How do you grip a protein surface that is already comfortable in water? The site on our target, adrenal ferredoxin, was a stretch of strands and loops where charged side chains and exposed backbone lay among a few hydrophobic residues. An antibody covering it had to compensate for the water stripped from those polar groups.

The target sequence was: SSSEDKITIHFINRDGEKLTTQGKIGDSLLDVVVENNLDIDGFGACEGTLACSTCHLIFEDHIYEKLDAITDEENDMLDLAYGLTDRSRLGCQIYLTKSMDNMTVRVPDAVADARQSVDVGKNS

The starting antibody Fv was: VH: QVQLVQSGAEVKKPGASVKVSCKAFGYTFTDHFMHWVRQAPGQGLEWVGWINPGRGSTRYAQKFQGRVTMTRDTSISTAYMELSRLRSDDTAVYYCARGKDWFDPYVLDYWGQGTMVTVSS VL: DIQMTQSPSSVSASVGDRVTIACQASQSVENFLNWYQQRPGKAPQLLIYKASTLHSGVPSRFSGSGSGTDFTLTINSLQPEDFATYYCQQDLTNNLTFGGGTKLEIK

Folding the sequences together gives this model.
């Protein structure tokens, strides 16, 4: 695709390091993580089927305010996520738009899922 | 008020270690990265590394790999930086500095008063 | 690592003057550029982040501009408290780097 179809996204992973990559407009954030093989352990375990909350991401206020309204299905699954915030969404449900270019998204510190509990880092 | 209060000045001999503390007030300690930045006399600022107090994960500038250890005690909201095998060119003021927020963790919005570490024989 | 070069290394100015300070990155840092003020004997203080956003409590006489590799800090109508050293810092990468500083001295 052309460069007009791609945007840059900065992920801050669980350890605090930036992972900078590109994604195509229309892809989900899960697609971006998977297609670019980002080092985010346990991310997207249900492959976007809303059967888990492991694609939980936290958004900047100005980005969050412009996201499509959360569905009841996403909200029910998101409520199971560790570290839920007022700016949390499931990345598999968020599709890239041009206004998201250069946005920063935060990966929550821990991952939990009804199918498994995985803490991929230290917490004191 | 957000406030970072550091331990007092230290005088050390070459080859020794130093551990500087930084106690945080006025905010949730585990919600912000803690950075360490040093400044040799008459010189500019040099980033040493950060710790994520929530996870305990760290990243160090390459220059300090193998000589620096950053830790924290969340029960007393205190971060620590220990520098080993000290050399005379480690003489500097060592600052702790707080990462601004979730999305700008490397923007340093509040700084401690600094701890002078002098390394001399 | 991204090298940050500041110019000039020092500047003399009078109260009321307008001063500009430049910062150049060795490669693009997008808008991930921050400015700090350090008064003599004091810790640095954040002035501007994301190239142009004033930190809370910073007077409006301070402004930042630029993107990519070339950035400018501007101080309109200098006040006595503005005589200090100014540092730029990039935070695009995981290895934070500072410029060498620009000392602003009273003329």
């Amino acid at each position: 695709s052309s460069s007009e179809d791609k945007i840059t996204i900065h992920f801050i992973n669980r350890d605090g390091e930036k992972l900078t990559t590109q994604g195509k407009i229309g892809d989900s954030l899960l697609d971006v993580v998977v297609e670019n093989n980002l080092d985010i352990d346990g991310f997207g375990a249900c492959e976007g089927t809303l059967a888990c909350s492991t694609c939980h991401l936290i958004f900047e206020d100005h980005i969050y305010e412009k996201l499509d309204a959360i569905t009841d299905e996403e909200n029910d699954m998101l409520d199971l996520a560790y570290g839920l915030t007022d700016r949390s969404r499931l990345g598999c449900q968020i599709y890239l738009t041009k206004s998201m270019d250069n946005m920063t998204v935060r990966v929550p510190d821990a991952v939990a899922d009804a199918r498994q509990s995985v803490d991929v880092g230290k917490n004191s | 008020q957000v406030q970072l209060v550091q331990s007092g000045a230290e005088v050390k001999k070459p080859g020794a270690s130093v551990k500087v503390s930084c106690k945080a007030f006025g905010y949730t300690f585990t919600d912000h990265f803690m950075h360490w930045v040093r400044q040799a006399p008459g010189q500019g600022l040099e980033w040493v590394g950060w710790i994520n107090p929530g996870r305990g994960s760290t990243r160090y500038a390459q220059k300090f790999q193998g000589r620096v250890t950053m830790t924290r005690d969340t029960s007393i909201s205190t971060a620590y930086m220990e520098l080993s095998r000290l050399r005379s060119d480690d003489t500097a003021v060592y600052y702790c500095a707080r990462g601004k927020d979730w999305f700008d963790p490397y923007v340093l919005d509040y700084w401690g008063q600094g701890t002078m570490v002098t390394v001399s024989s | 690592d991204i090298q940050m070069t500041q110019s000039p290394s020092s500047v003399s100015a009078s109260v009321g003057d307008r001063v500009t300070i430049a910062c150049q990155a060795s490669q693009s840092v997008e808008n991930f550029l921050n400015w700090y003020q350090q008064r003599p004997g004091k810790a640095p203080q954040l002035l501007i982040y994301k190239a142009s956003t004033l930190h809370s409590g910073v007077p409006s006489r301070f402004s930042g501009s630029g993107s990519g590799t070339d950035f400018t800090l501007t101080i309109n109508s200098l006040q006595p408290e503005d005589f200090a050293t100014y540092y730029c810092q990039q935070d695009l990468t995981n290895n934070l780097t500072f410029g060498g500083g620009t000392k602003l001295e009273i003329k």

All the structures and binding effects I describe were predicted by computation, not measured. Numbering is sequential along each chain; binder residues carry VH or VL, and all others belong to the target.

At the start, CDR-H2 met the loop around R14 and D15, CDR-H3 lay across I12, I58 and R106, and VL reached H10 and K18. Each step was made on, and compared with, the best design so far, the incumbent.

Step one combined VH F33Y in CDR-H1 with VL D91N in CDR-L3. In our computational screen, the pair was predicted to weaken binding. VH F33 had rested against G16, and the backbone of VL D91 had hydrogen-bonded to K18. The edits added a hydroxyl and removed a negative charge near that lysine, but the variant could not be placed reliably, so the cause stayed open.

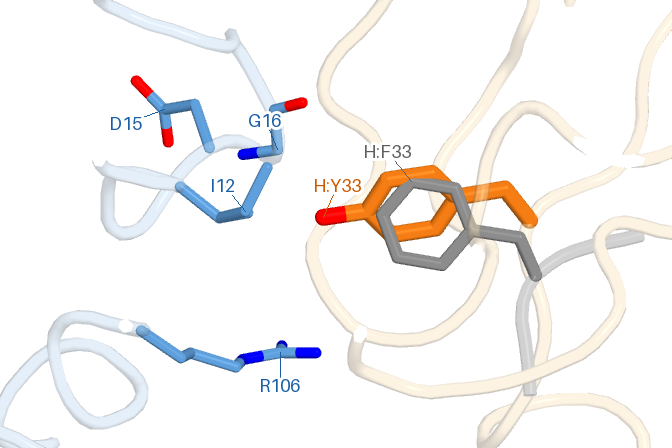
VH F33Y near target D15 and G16, with the old side chain gray, the new one orange and target residues blue. Only one of the repeated predictions is pictured each time, with dashes for its possible hydrogen bonds; a bond that most other predictions lack is treated as absent in the text.

Step two tried VH W102Y in CDR-H3 and VL N94Q in CDR-L3. The thing to know is that they left the predicted interaction about the same, so the incumbent stayed. Although the pose shifted, tyrosine preserved the packing against I58 and R106 and the backbone hydrogen bond to R106, suggesting that the indole was dispensable. Glutamine stopped packing against K18 but still bonded to its backbone, and VL L92 gained a main-chain bond to that lysine.

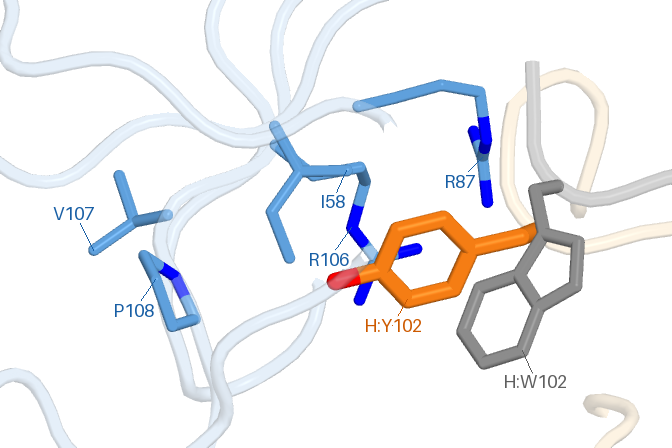
VH W102Y beside target I58 and R106.

Step three paired VH R55Y in CDR-H2 with VL N94Q. My guess, from the prediction, is that they weakened binding. The arginine had formed a salt bridge with D15, bonded to the R14 backbone and leaned against R14 and D109. Tyrosine could not supply its charge, a plausible cost, though there was no trustworthy pose to inspect.

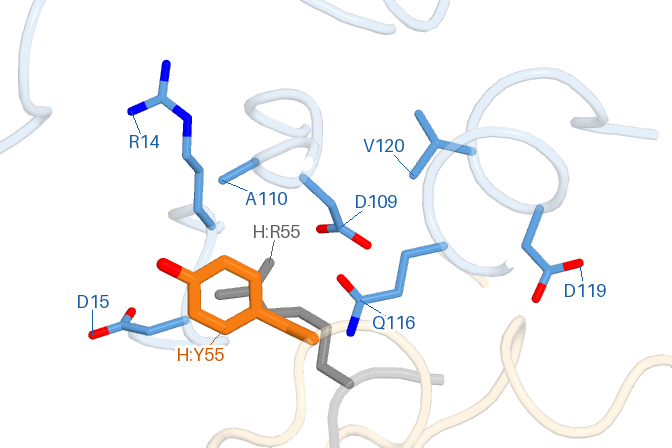
VH R55Y with target R14, D15 and D109.

Step four brought VH F103L in CDR-H3 and VL L92F in CDR-L3. The screen predicted essentially unchanged binding, and neither was kept. Leucine retained phenylalanine's contacts with E60 and T104 through R106, but fell short of I58 and F59. Meanwhile, the new VL ring settled against H10, previously only grazed, and VH W102 reached D109. Gains and losses may have cancelled.

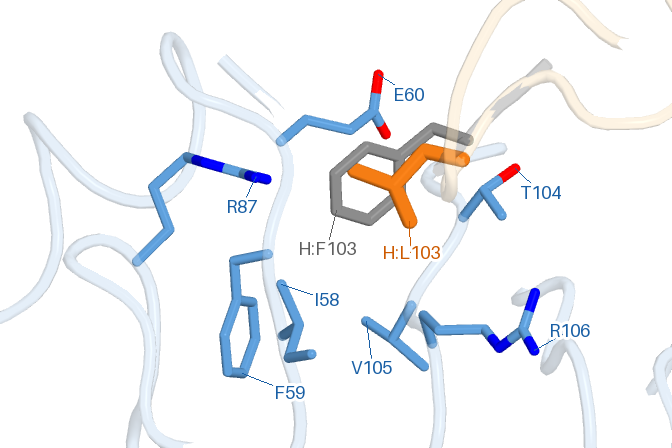
VH F103L among target I58, F59, E60 and T104 through R106.

Step five introduced VH S57A in CDR-H2 and VH W102M. What matters about this pair is that it strengthened the modelled interaction, giving a new incumbent. Alanine gave up serine's hydrogen bond to the D15 backbone but stayed against that residue, while VH N52 gained a bond to the same backbone. Methionine kept tryptophan's contacts with I58 and R106. Perhaps a flexible chain fitted there more easily, but I cannot credit either edit alone.

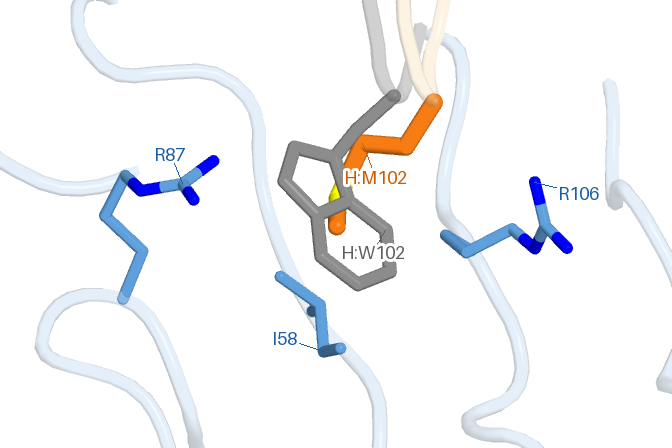
VH W102M beside target I58, R87 and R106.

Step six made VH R59N in CDR-H2 and VH F103E. My reading of the prediction is that binding became far weaker. The arginine had formed a salt bridge with E17, and the phenylalanine had covered a patch including E60. No dependable pose emerged, but removing a positive partner for one glutamate while placing a negative charge beside another seemed chemically costly.

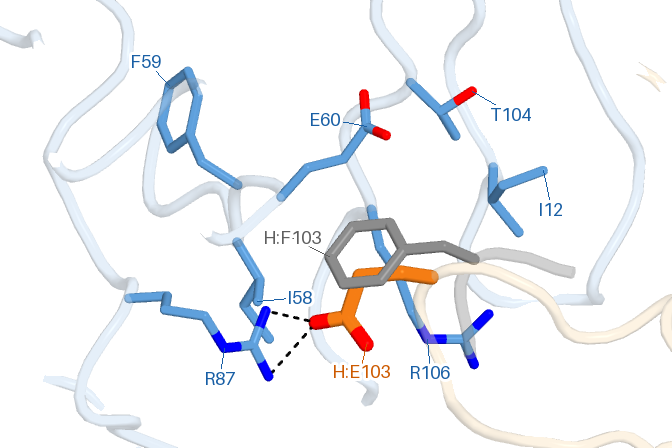
VH F103E with target I58, F59, E60 and R106.

Step seven combined VH R55Y with VH R59K. In the screen, they were predicted to weaken binding. Tyrosine lay against R14 and D15 without the salt bridge or hydrogen bond, lysine found no lasting partner, and VH N52 lost its bond to D15. Since lysine kept the charge yet lost E17, arginine's reach and broad hydrogen-bonding tip may have mattered.

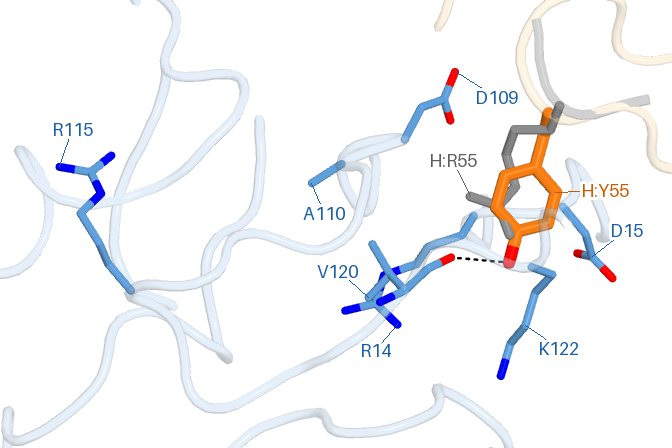
VH R55Y near target R14, D15 and D109.

Step eight tried VH F33N with VL E30L in CDR-L1. The thing to know is that they strengthened the predicted interaction, and both joined the incumbent. Asparagine exchanged the ring's contact with G16 for a hydrogen bond to the D15 backbone. Leucine surrendered glutamate's bond to H10 and merely brushed the target, but neighboring VL N31 now bonded to N102. VH R55 and VH Y106 lost their bonds to the target backbone, so I inferred a favorable overall rearrangement, with neither edit isolated.

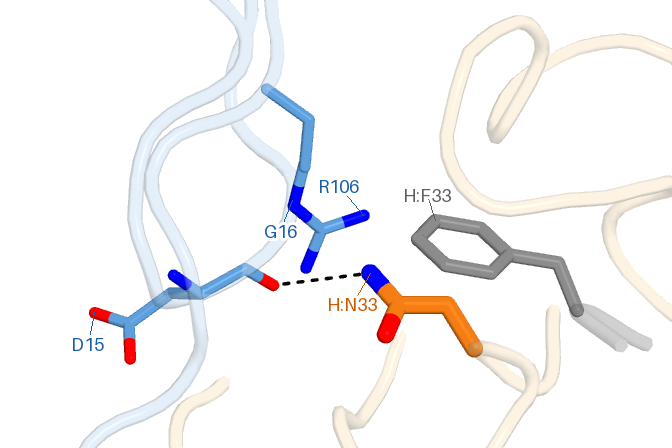
VH F33N beside target D15 and G16.

Step nine paired VH G56R in CDR-H2 with VH F103S. My guess, following the computation, is that they weakened binding greatly. Arginine, like the glycine before it, made no stable contact. Serine only skimmed the patch that phenylalanine had covered, and VH M102 lost both I58 and its backbone bond to R106. A new salt bridge from VL D91 to K18 apparently could not repay the missing hydrophobic bulk.

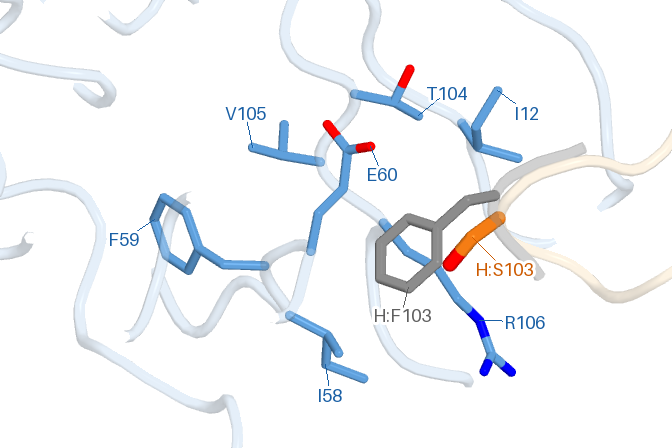
VH F103S among target I12, I58, T104 and R106.

Step ten made VH M102W and, in CDR-L1, VL N31D. Our screen predicted weaker binding. Tryptophan touched R106 but lacked methionine's I58 contact and backbone bond. Aspartate preserved the hydrogen bond to N102, yet the salt bridge between VL K50 and E60 disappeared. Either the rigid ring or the added charge could have been responsible.

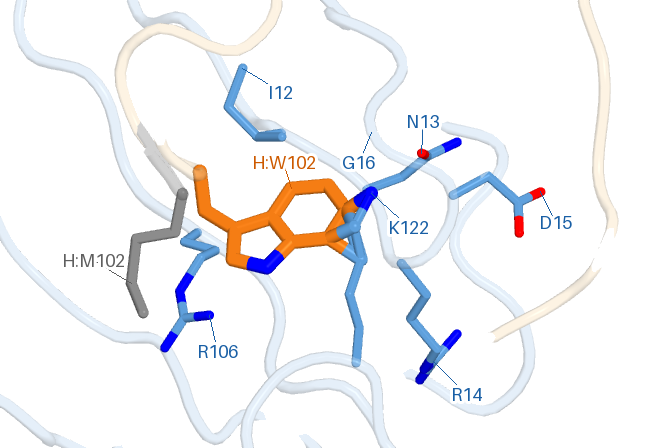
VH M102W with target I12, R14, D15 and R106.

Step eleven combined VH F103I and VL D91E. The point here is that the computed interaction stayed about level, and the incumbent stood. Isoleucine retained only T104 and V105 from phenylalanine's patch. The longer glutamate kept the backbone bond to K18 and added a salt bridge to it, possibly offsetting the lost packing.

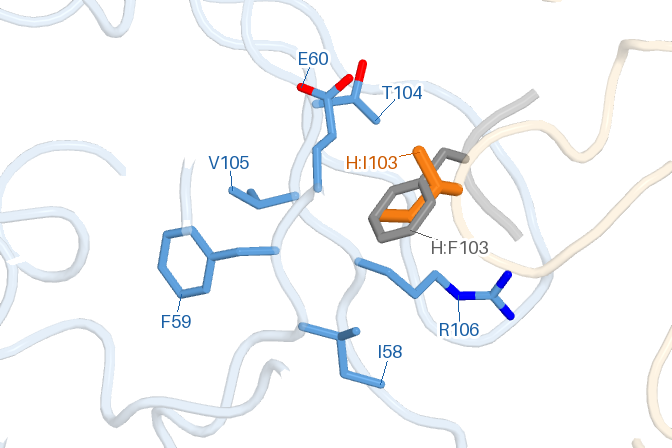
VH F103I near target I58, T104 and V105.

Step twelve brought VH P105L in CDR-H3 and VL L30S. I took from the prediction that binding was much weaker. Leucine kept proline's contact with I12 and added G16, while serine bonded to N102 in place of VL N31. However, VH N33 lost its bond to D15, and VH M102 left I58. Proline restricts the backbone, so it may have held the loop in a useful shape.

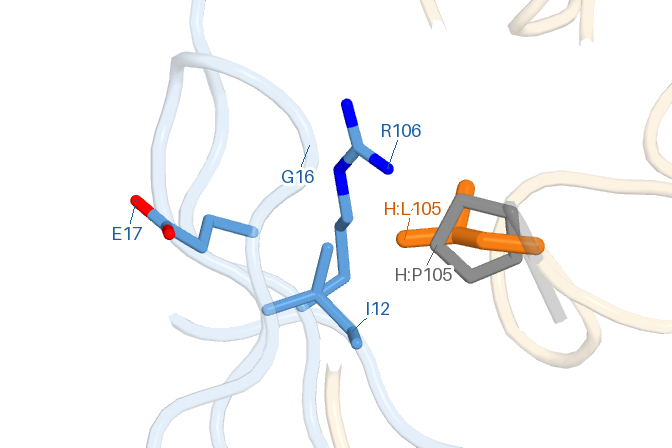
VH P105L beside target I12 and G16.

Step thirteen paired VH F103L with VH P105L. In the screen, they were predicted to weaken binding sharply. VH L103 missed I58 and F59; VH L105 again reached G16, and again VH N33 let go of D15. Because VH F103L had been tolerated in step four, I suspected the proline's replacement, although the background and partner edit differed.

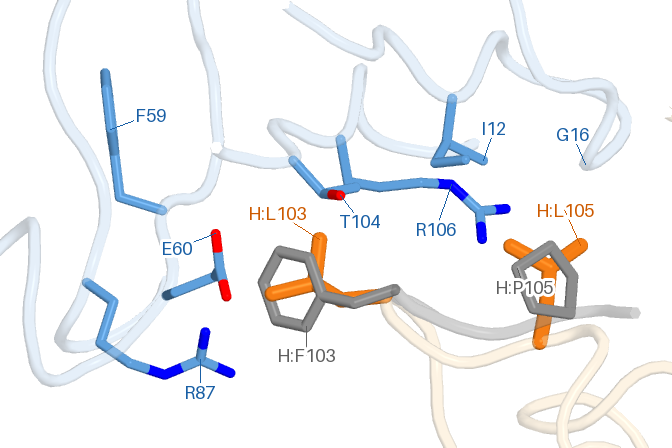
VH F103L and VH P105L with target I12, G16, E60 and R106.

Step fourteen tried VH M102W with VL L30N. The thing to know about these edits is that they weakened the modelled interaction. This time tryptophan preserved methionine's contacts, and asparagine took over the N102 bond from VL N31. VL N94 lost its packing against E17 and K18, while VH Y106 engaged K18. These exchanges did not clearly explain the result.

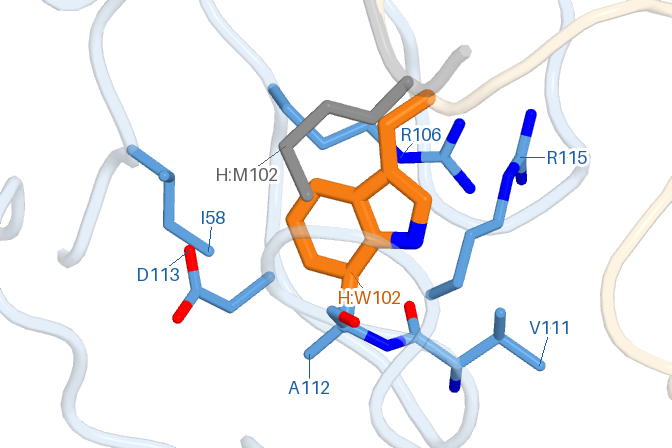
VH M102W near target I58 and R106.

Step fifteen made VH A57S and VH M102W, restoring the starting residues. My guess, on the computed evidence, is that they weakened binding. Serine added a hydrogen bond to D15, but tryptophan lost I58 and the backbone bond to R106. That agreed with step five, again without separating the edits.

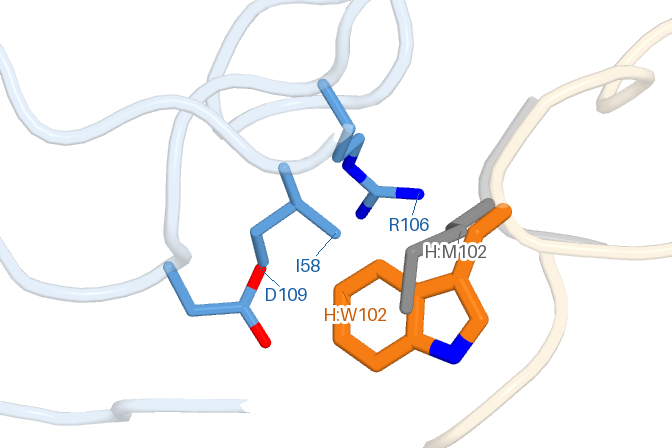
VH M102W beside target I58, R106 and D109.

The best design was therefore the incumbent from step eight, carrying VH F33N, VH S57A, VH W102M and VL E30L. It had a confidently modelled interface and was predicted to bind far better than the start.

Its sequence was: VH: QVQLVQSGAEVKKPGASVKVSCKAFGYTFTDHNMHWVRQAPGQGLEWVGWINPGRGATRYAQKFQGRVTMTRDTSISTAYMELSRLRSDDTAVYYCARGKDMFDPYVLDYWGQGTMVTVSS VL: DIQMTQSPSSVSASVGDRVTIACQASQSVLNFLNWYQQRPGKAPQLLIYKASTLHSGVPSRFSGSGSGTDFTLTINSLQPEDFATYYCQQDLTNNLTFGGGTKLEIK

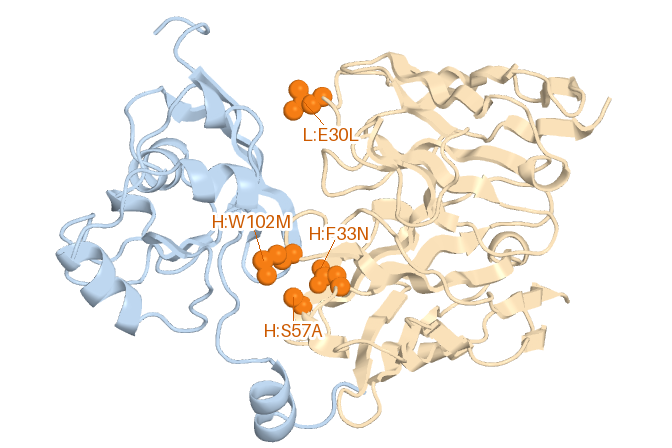
The final complex, with the target pale blue, the binder pale orange and side chains differing from the start as orange spheres.

So what did this target want? Around D15 and E17, the predictions favored arginines at VH 55 and VH 59 for the acidic side chains, asparagines at VH 33 and VH 52 for the exposed backbone, and packing from VH W50 and VH A57. Across the strands, they favored flexible methionine at VH 102, a substantial hydrophobic residue at VH 103, where phenylalanine reached furthest, and proline at VH 105. VL N31, next to VL L30, bonded to N102; VL F32 covered H10, VL K50 paired with E60, and VL D91 and VL N94 held K18.

Since the edits came in pairs, each individual preference remained an inference. With that caution, the predictions argued against replacing those arginines, putting a small polar or acidic residue at VH 103, exchanging VH P105 for leucine, or returning tryptophan to VH 102.